The target is the tyrosine kinase receptor Cad96Ca from the spider Araneus ventricosus, possibly a single domain of it.

Target sequence: MAPEAIEKQRFNIFTDVWSFGVFMWEVFKLGKEPYPEIRNADILQFLKLGYRLEQPHCTKAWYDIMFSCWNIQPRARPRFKELVQKIEVVMEADCTYTVLS

The starting design is a 73-residue minibinder with two helices facing the target.

Starting sequence: SEREKLVMAVMPAAAIVLRYYDEYDDDDDDDDDARSRRLRAFMSEILKLLRKSKSPESLIVALFALARAFIRQ

Predicted complex (target, then binder):
Amino acid sequence: MAPEAIEKQRFNIFTDVWSFGVFMWEVFKLGKEPYPEIRNADILQFLKLGYRLEQPHCTKAWYDIMFSCWNIQPRARPRFKELVQKIEVVMEADCTYTVLS
Amino acid sequence: SEREKLVMAVMPAAAIVLRYYDEYDDDDDDDDDARSRRLRAFMSEILKLLRKSKSPESLIVALFALARAFIRQ
Repeated sequence: MAPEAIEKQRFNIFTDVWSFGVFMWEVFKLGKEPYPEIRNADILQFLKLGYRLEQPHCTKAWYDIMFSCWNIQPRARPRFKELVQKIEVVMEADCTYTVLS
Repeated sequence: SEREKLVMAVMPAAAIVLRYYDEYDDDDDDDDDARSRRLRAFMSEILKLLRKSKSPESLIVALFALARAFIRQ
């Protein structure tokens, strides 16, 4: 959940982008919960201090996409159209890259 | 690996839904709480399928059904 959604209890396109970034992380973790050792009440402060979910087992290209969704500034986050384009580029690149990193 | 196949099944399905999930210019500051709920529900259902899935093949079938249901509305 985006920091401003936690603070203001508002959901909009910018908070949806953040949530999608977290969803990507969860997919790469095969459905594991984010922030497993952080109480829900403490998540807002964790994010305000600049901490983010760590890179899961994935390429940096994938991590860069999900990380871009977690900008503290809502308007600096990518739009869904941009996210789709970025995902498609990385999926194509992975098809041509056969060596696991 | 099985893990890579699972991820590669989910990401295309998610991208399909995102293409349909359009950002509309809405005058309302409280905009589209219903749309946000639909997207979050979709993501939650994918994660449930992913946690329960025993094979990439069954996951792919379930994901396409879920994505079509989301789009069709």

The target's site is mostly helical. It includes hydrophobic residues such as Phe20, Phe23, Val27, Trp62 and Phe80, and charged ones such as Asp16 and Glu88.

Every structure and binding effect here is a computed best guess, not a measurement. Each mutant is built on the incumbent, the best design so far, and compared with it. Edited residues belong to the binder, and the residues they touch belong to the target.

## Mutant 1

Early in the first helix, Arg3 touches Leu30, and Val7 touches Val27 and Phe28. With Arg3 to Pro and Val7 to Ile, does binding go up, go down or stay flat?

Prediction: Up, and both edits carry forward. Pro3 keeps Leu30, while Ile7 adds it to its partners. The larger side chain may fill this hydrophobic patch better, though neither edit is tested alone.

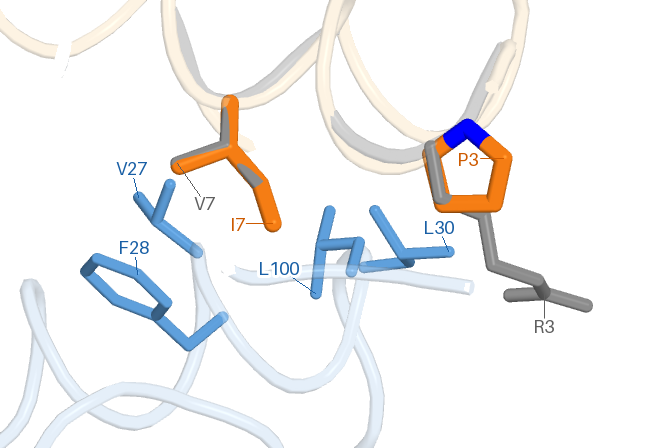
Val7 to Ile and Arg3 to Pro near target Val27, Phe28 and Leu30, with old side chains gray, new ones orange and target residues blue. In every panel, a dashed line is a polar contact in that particular model; only those that persist from model to model count as bonds in the text.

## Mutant 2

Ser1, at the binder's tip, has no lasting partner. Does Ser1 to Thr strengthen or weaken binding?

Prediction: It weakens binding. Thr1 has no lasting partner either, so the contacts leave this unexplained.

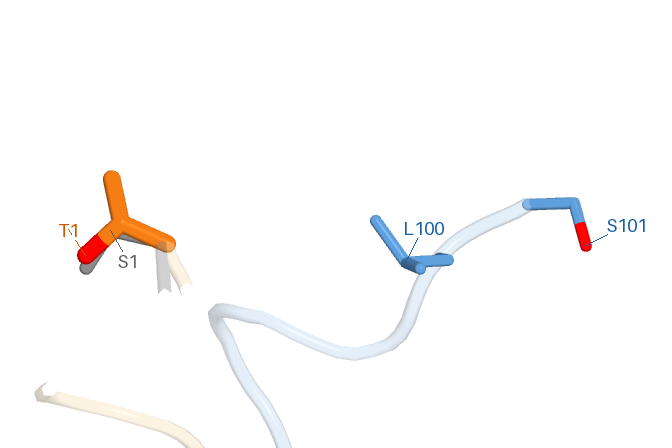
Ser1 to Thr, with target Leu100 and Ser101.

## Mutant 3

Tyr21, in the first helix, touches Ile13 and Phe80 and hydrogen-bonds to Asp16. Is Tyr21 to Leu an improvement or a regression?

Prediction: An improvement, and the new incumbent. Leu21 keeps only Phe80, while binder Met8 gains Phe28 and binder Leu18 gains Leu83. A smaller hydrophobic residue may let the helix settle better, outweighing the lost hydrogen bond.

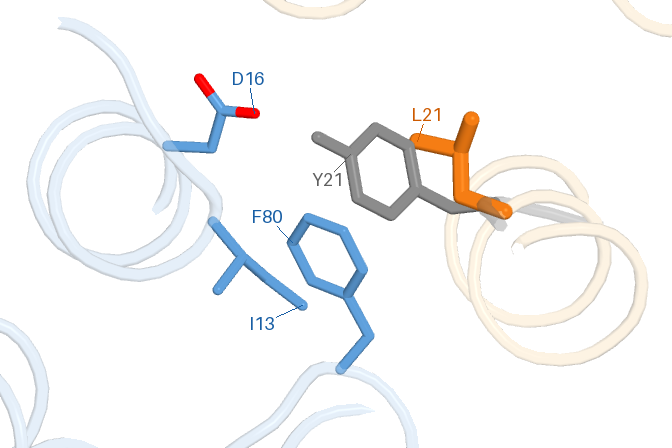
Tyr21 to Leu, with target Ile13, Asp16 and Phe80.

## Mutant 4

Along that helix, Ala15 grazes Val84 and Asp22 touches Lys81. Do Ala15 to Arg and Asp22 to Gly make the binder bind better?

Prediction: No, it binds worse. Arg15 meets Val84 and forms a salt bridge with Glu88, but Gly22 only brushes Phe80 and Lys81, and binder Met11 loses Met24 and Ile87. Disturbed packing or glycine's flexibility may outweigh the new charge pair.

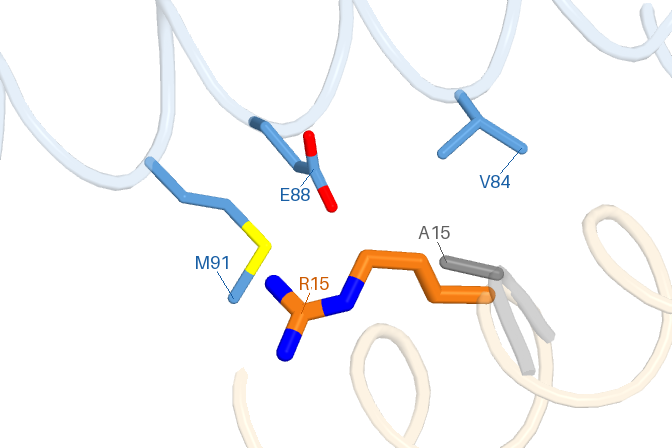
Ala15 to Arg, with target Val84, Glu88 and Met91.

## Mutant 5

Arg19 touches Val84 and forms a salt bridge with Glu88. Ile46, in the second helix, touches Phe23. Gain, loss or no change from Arg19 to Gln and Ile46 to Leu?

Prediction: No real change, so the incumbent stays. Leu46 keeps Phe23, while Gln19 loses the bridge and only skims Val84. The bridge may be dispensable, or offset by a new one between binder Asp29 and Arg75.

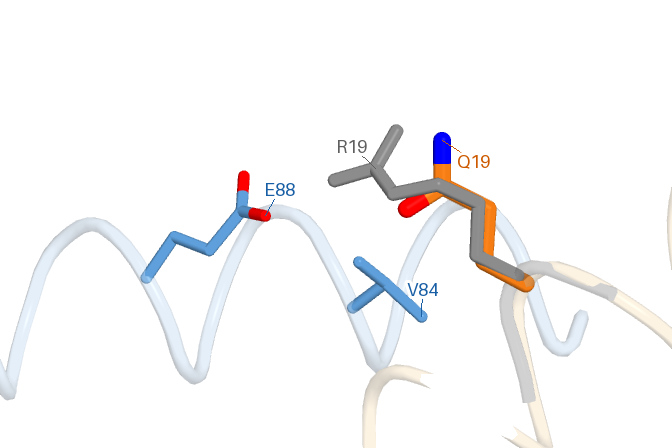
Arg19 to Gln, with target Val84 and Glu88.

## Mutant 6

Met43, in the second helix, lies against Ser19, Phe20 and Phe23. Could Met43 to Arg give a tighter hold?

Prediction: No, a looser hold. Arg43 keeps Ser19 and Phe23 but loses Phe20. This aromatic patch probably suits a neutral chain better than a charge.

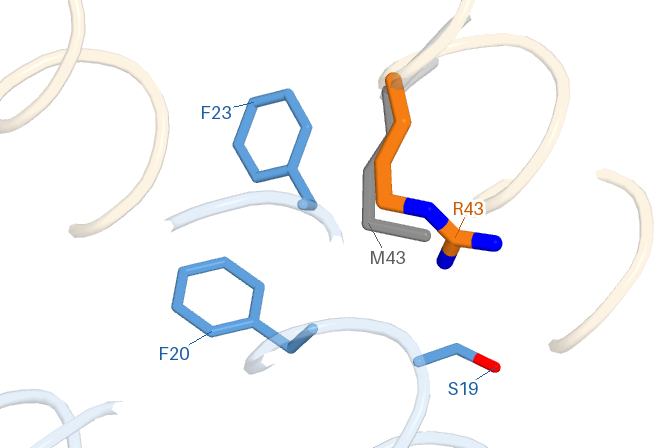
Met43 to Arg, with target Ser19, Phe20 and Phe23.

## Mutant 7

One turn along, Leu47 touches Phe23, Glu26 and Val27. Does Leu47 to Val send binding up, send it down or leave it flat?

Prediction: Down. Val47 trades Val27 for Gly31. Valine is probably too short to span the hydrophobic surface, and it is less suited to helices.

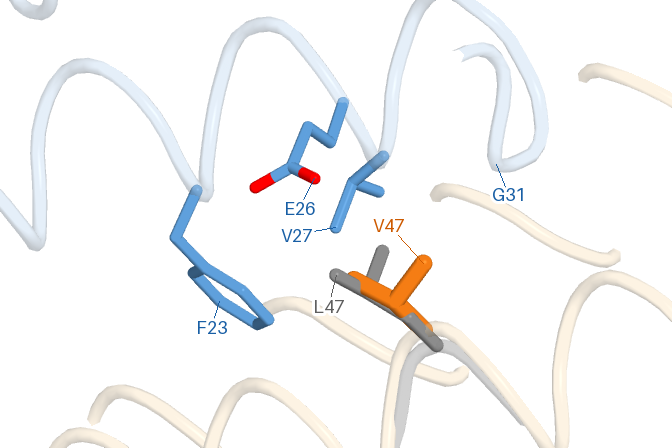
Leu47 to Val, with target Phe23, Glu26, Val27 and Gly31.

## Mutant 8

Ala15 sits at the edge of Val84, and Leu47 covers Phe23, Glu26 and Val27. Do Ala15 to Val and Leu47 to His strengthen or weaken binding?

Prediction: They weaken it greatly. Val15 reaches Ile87 and Glu88. His47 hydrogen-bonds to Glu26, Glu33 and the Gly31 backbone but leaves Phe23 and Val27. Polar bonds may poorly replace that hydrophobic cover, though Val15 could share the blame.

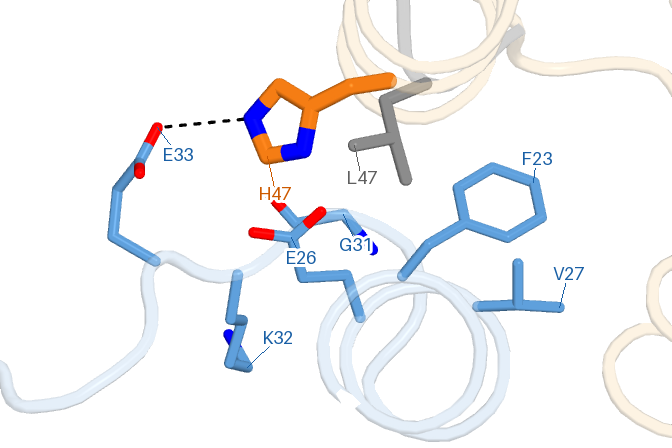
Leu47 to His, with target Phe23, Glu26, Val27, Gly31 and Glu33.

## Mutant 9

In the first helix, Glu4 has no regular partner and Asp22 touches Lys81. Are Glu4 to Ala and Asp22 to Ile an improvement or a regression?

Prediction: An improvement, and both edits join the incumbent. Ala4 remains unengaged, Ile22 touches both Phe80 and Lys81, and binder Asp25 gains hydrogen bonds to Arg79 and the Phe80 backbone. Extra hydrophobic cover on Phe80 plausibly helps, but helix-friendly Ala4 may also contribute.

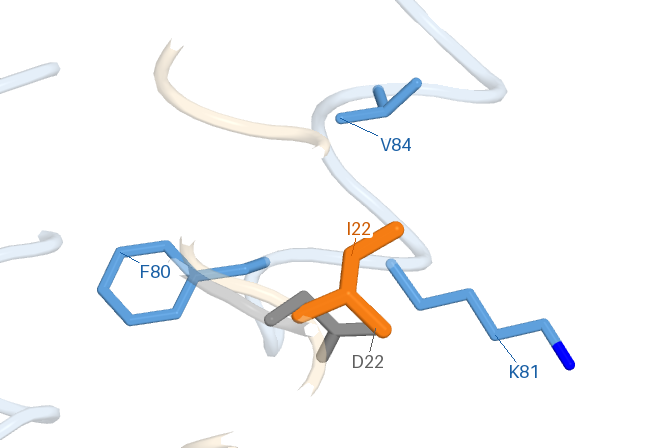
Asp22 to Ile, with target Phe80, Lys81 and Val84.

## Mutant 10

In the same helix, Pro12 touches Met91 and Leu21 touches Phe80. Does the binder bind better with Pro12 to Arg and Leu21 to Gly?

Prediction: No, it binds worse. Arg12 only grazes Met91 and Glu92, Gly21 has no lasting partner, and binder Ile22 loses Phe80 and Lys81. Glycine may remove useful packing and loosen the helix, though its effect is not isolated.

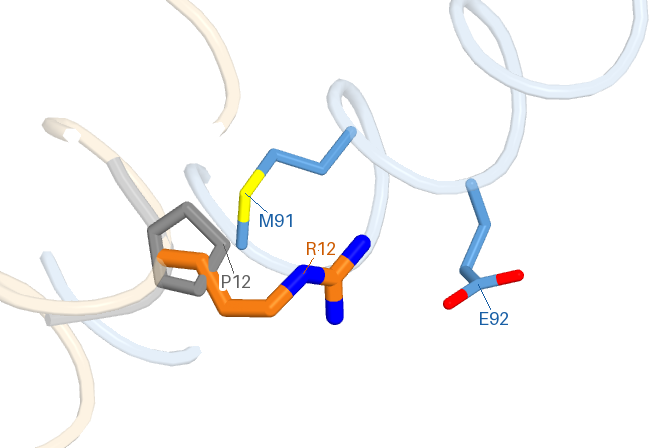
Pro12 to Arg, with target Met91 and Glu92.

## Mutant 11

Near opposite ends of the first helix, Pro3 touches Leu30 and Tyr24 brushes Ile13. Gain, loss or no change from Pro3 to Val and Tyr24 to Phe?

Prediction: A large loss. Both new residues keep the old partners, so their own contacts do not explain it. Elsewhere, binder Met11 loses Met24 and binder Asp25 loses its hydrogen bond to Arg79, suggesting a wider shift.

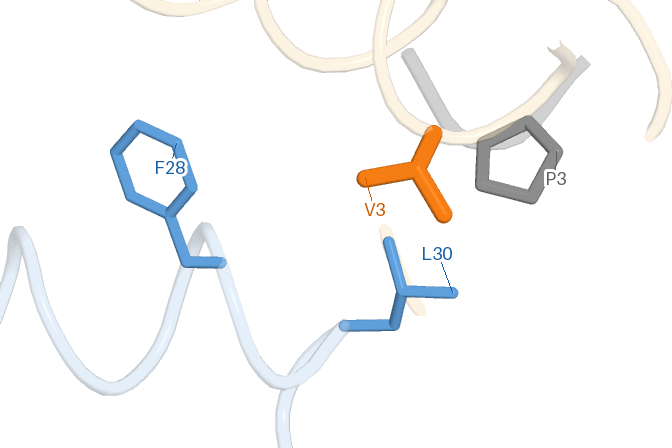
Pro3 to Val, with target Phe28 and Leu30.

## Mutant 12

Met11, midway along the first helix, nestles among Met24, Trp62, Ile87 and Met91. Could Met11 to Leu tighten the hold?

Prediction: No, a far looser hold. Leu11 keeps Met24 and Trp62 but trades Ile87 and Met91 for Val27 and Phe28. Both side chains are hydrophobic, so shape probably matters: branched leucine lacks methionine's flexible reach.

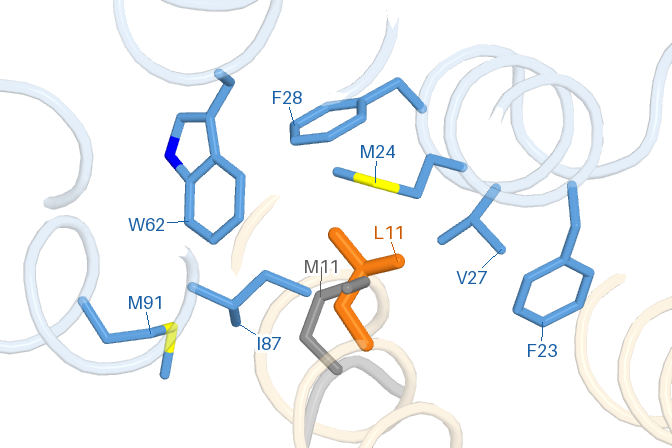
Met11 to Leu, with target Met24, Val27, Phe28, Trp62, Ile87 and Met91.

## Mutant 13

In the present incumbent, Met43 still touches Ser19, Phe20 and Phe23. With Met43 to Arg in this background, is binding up, down or flat?

Prediction: Sharply down. Arg43 again loses Phe20, and binder Asp25 loses its hydrogen bonds to the Phe80 and Lys81 backbone. The repeat supports the idea that this patch tolerates arginine's charge poorly.

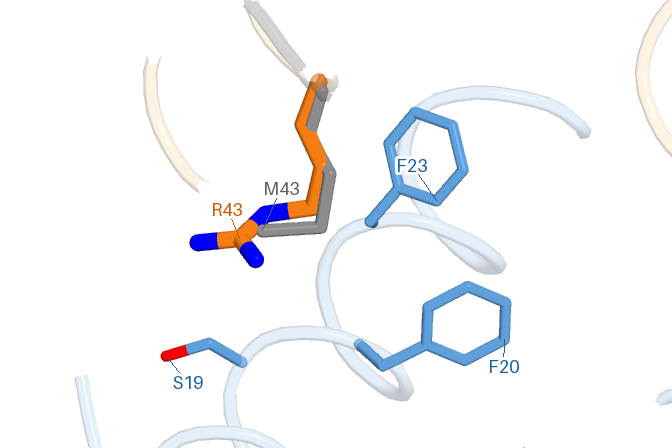
Met43 to Arg, with target Ser19, Phe20 and Phe23.

## Mutant 14

Met11 touches Met24, Trp62, Ile87 and Met91, while Asp26, in the loop between the helices, has no lasting partner. Do Met11 to Leu and Asp26 to Glu strengthen or weaken binding?

Prediction: They weaken it greatly. Leu11 retains only Trp62, and Glu26 finds no partner. Leu11 is the likely cause, given its effect alone.

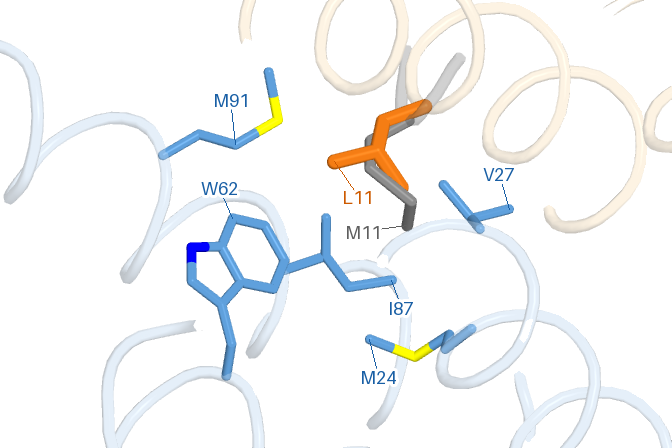
Met11 to Leu, with target Met24, Val27, Trp62, Ile87 and Met91.

## Mutant 15

Pro12 rests against Met91. Is Pro12 to Ala an improvement or a regression?

Prediction: Neither; it performs on par, and the incumbent stays. Ala12 only skims Met91, suggesting that proline's contact there contributes little.

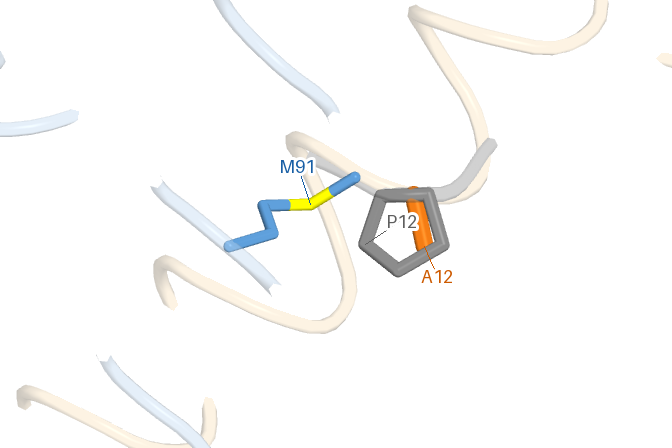
Pro12 to Ala, with target Met91.

## Mutant 16

Ala14, in the first helix, touches Phe20. Does Ala14 to Gly make the binder bind better?

Prediction: No, it binds far worse. Gly14 loses Phe20, and binder Arg19 and Asp25 lose Val84 and Phe80, respectively. Alanine's methyl group probably both fits against the aromatic ring and steadies the helix.

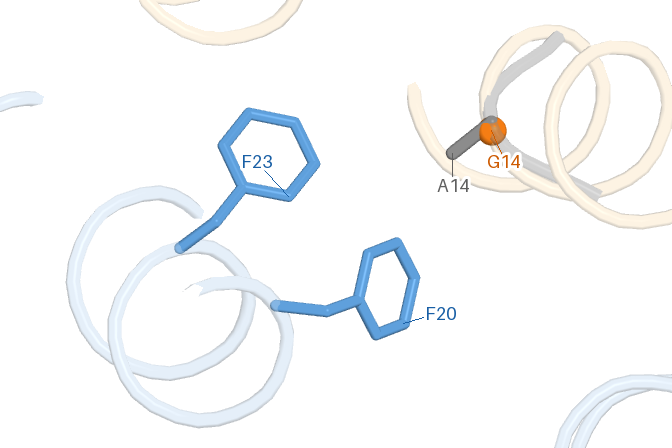
Ala14 to Gly, with target Phe20 and Phe23.

## Mutant 17

Met11 sits among Met24, Trp62, Ile87 and Met91, and Asp29, in the loop, forms a salt bridge with Arg75. Gain, loss or no change from Met11 to Leu and Asp29 to Asn?

Prediction: A large loss. Leu11 touches only Phe28 and Trp62, and neutral Asn29 loses the bridge. Leu11 alone is already costly, so the bridge's worth remains unclear.

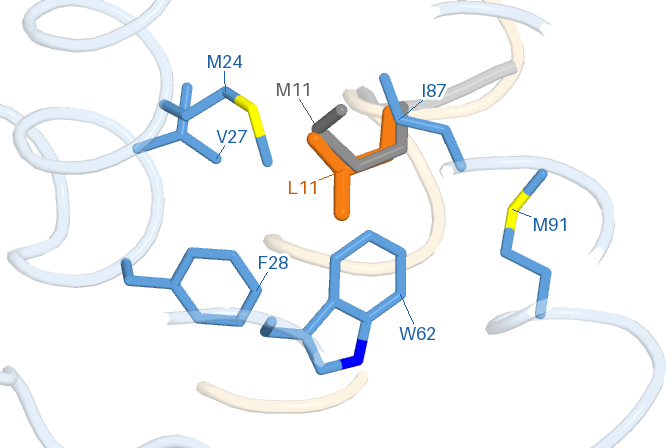
Met11 to Leu, with target Met24, Phe28, Trp62, Ile87 and Met91.

## The final design

The best design is mutant 9, which carries Arg3 to Pro, Glu4 to Ala, Val7 to Ile, Tyr21 to Leu and Asp22 to Ile. It is predicted to bind far better than the start, with a confidently modelled interface.

Final sequence: SEPAKLIMAVMPAAAIVLRYLIEYDDDDDDDDDARSRRLRAFMSEILKLLRKSKSPESLIVALFALARAFIRQ

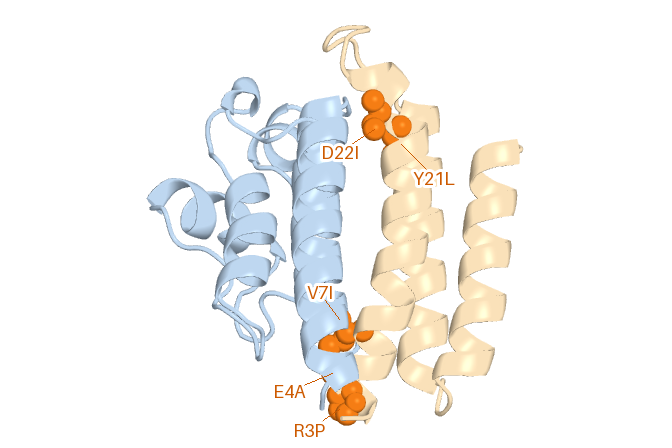
The final complex, with the target pale blue, the binder pale orange and side chains that differ from the start as orange spheres.

## What this target wants

The predictions favor closely fitted hydrophobic side chains on both binder helices. The clearest preferences are flexible Met11 among target Met24, Trp62, Ile87 and Met91; Ala14 against target Phe20; neutral Met43 over target Phe20 and Phe23; and Leu47 spanning target Phe23 and Val27. Leu21 is favored over tyrosine beside target Phe80. Pro3 and Ile7 near target Leu30, and Ile22 on target Phe80, have support only from paired edits.

The predictions disfavor leucine at binder position 11, glycine at 14, arginine at 43 and valine at 47. Less certainly, they also disfavor histidine at 47 and glycine at 21 or 22. Binder position 12 tolerates alanine, and the salt bridge from binder Arg19 may be optional. Overall, they favor preserving hydrophobic fit over trading it for salt bridges or hydrogen bonds.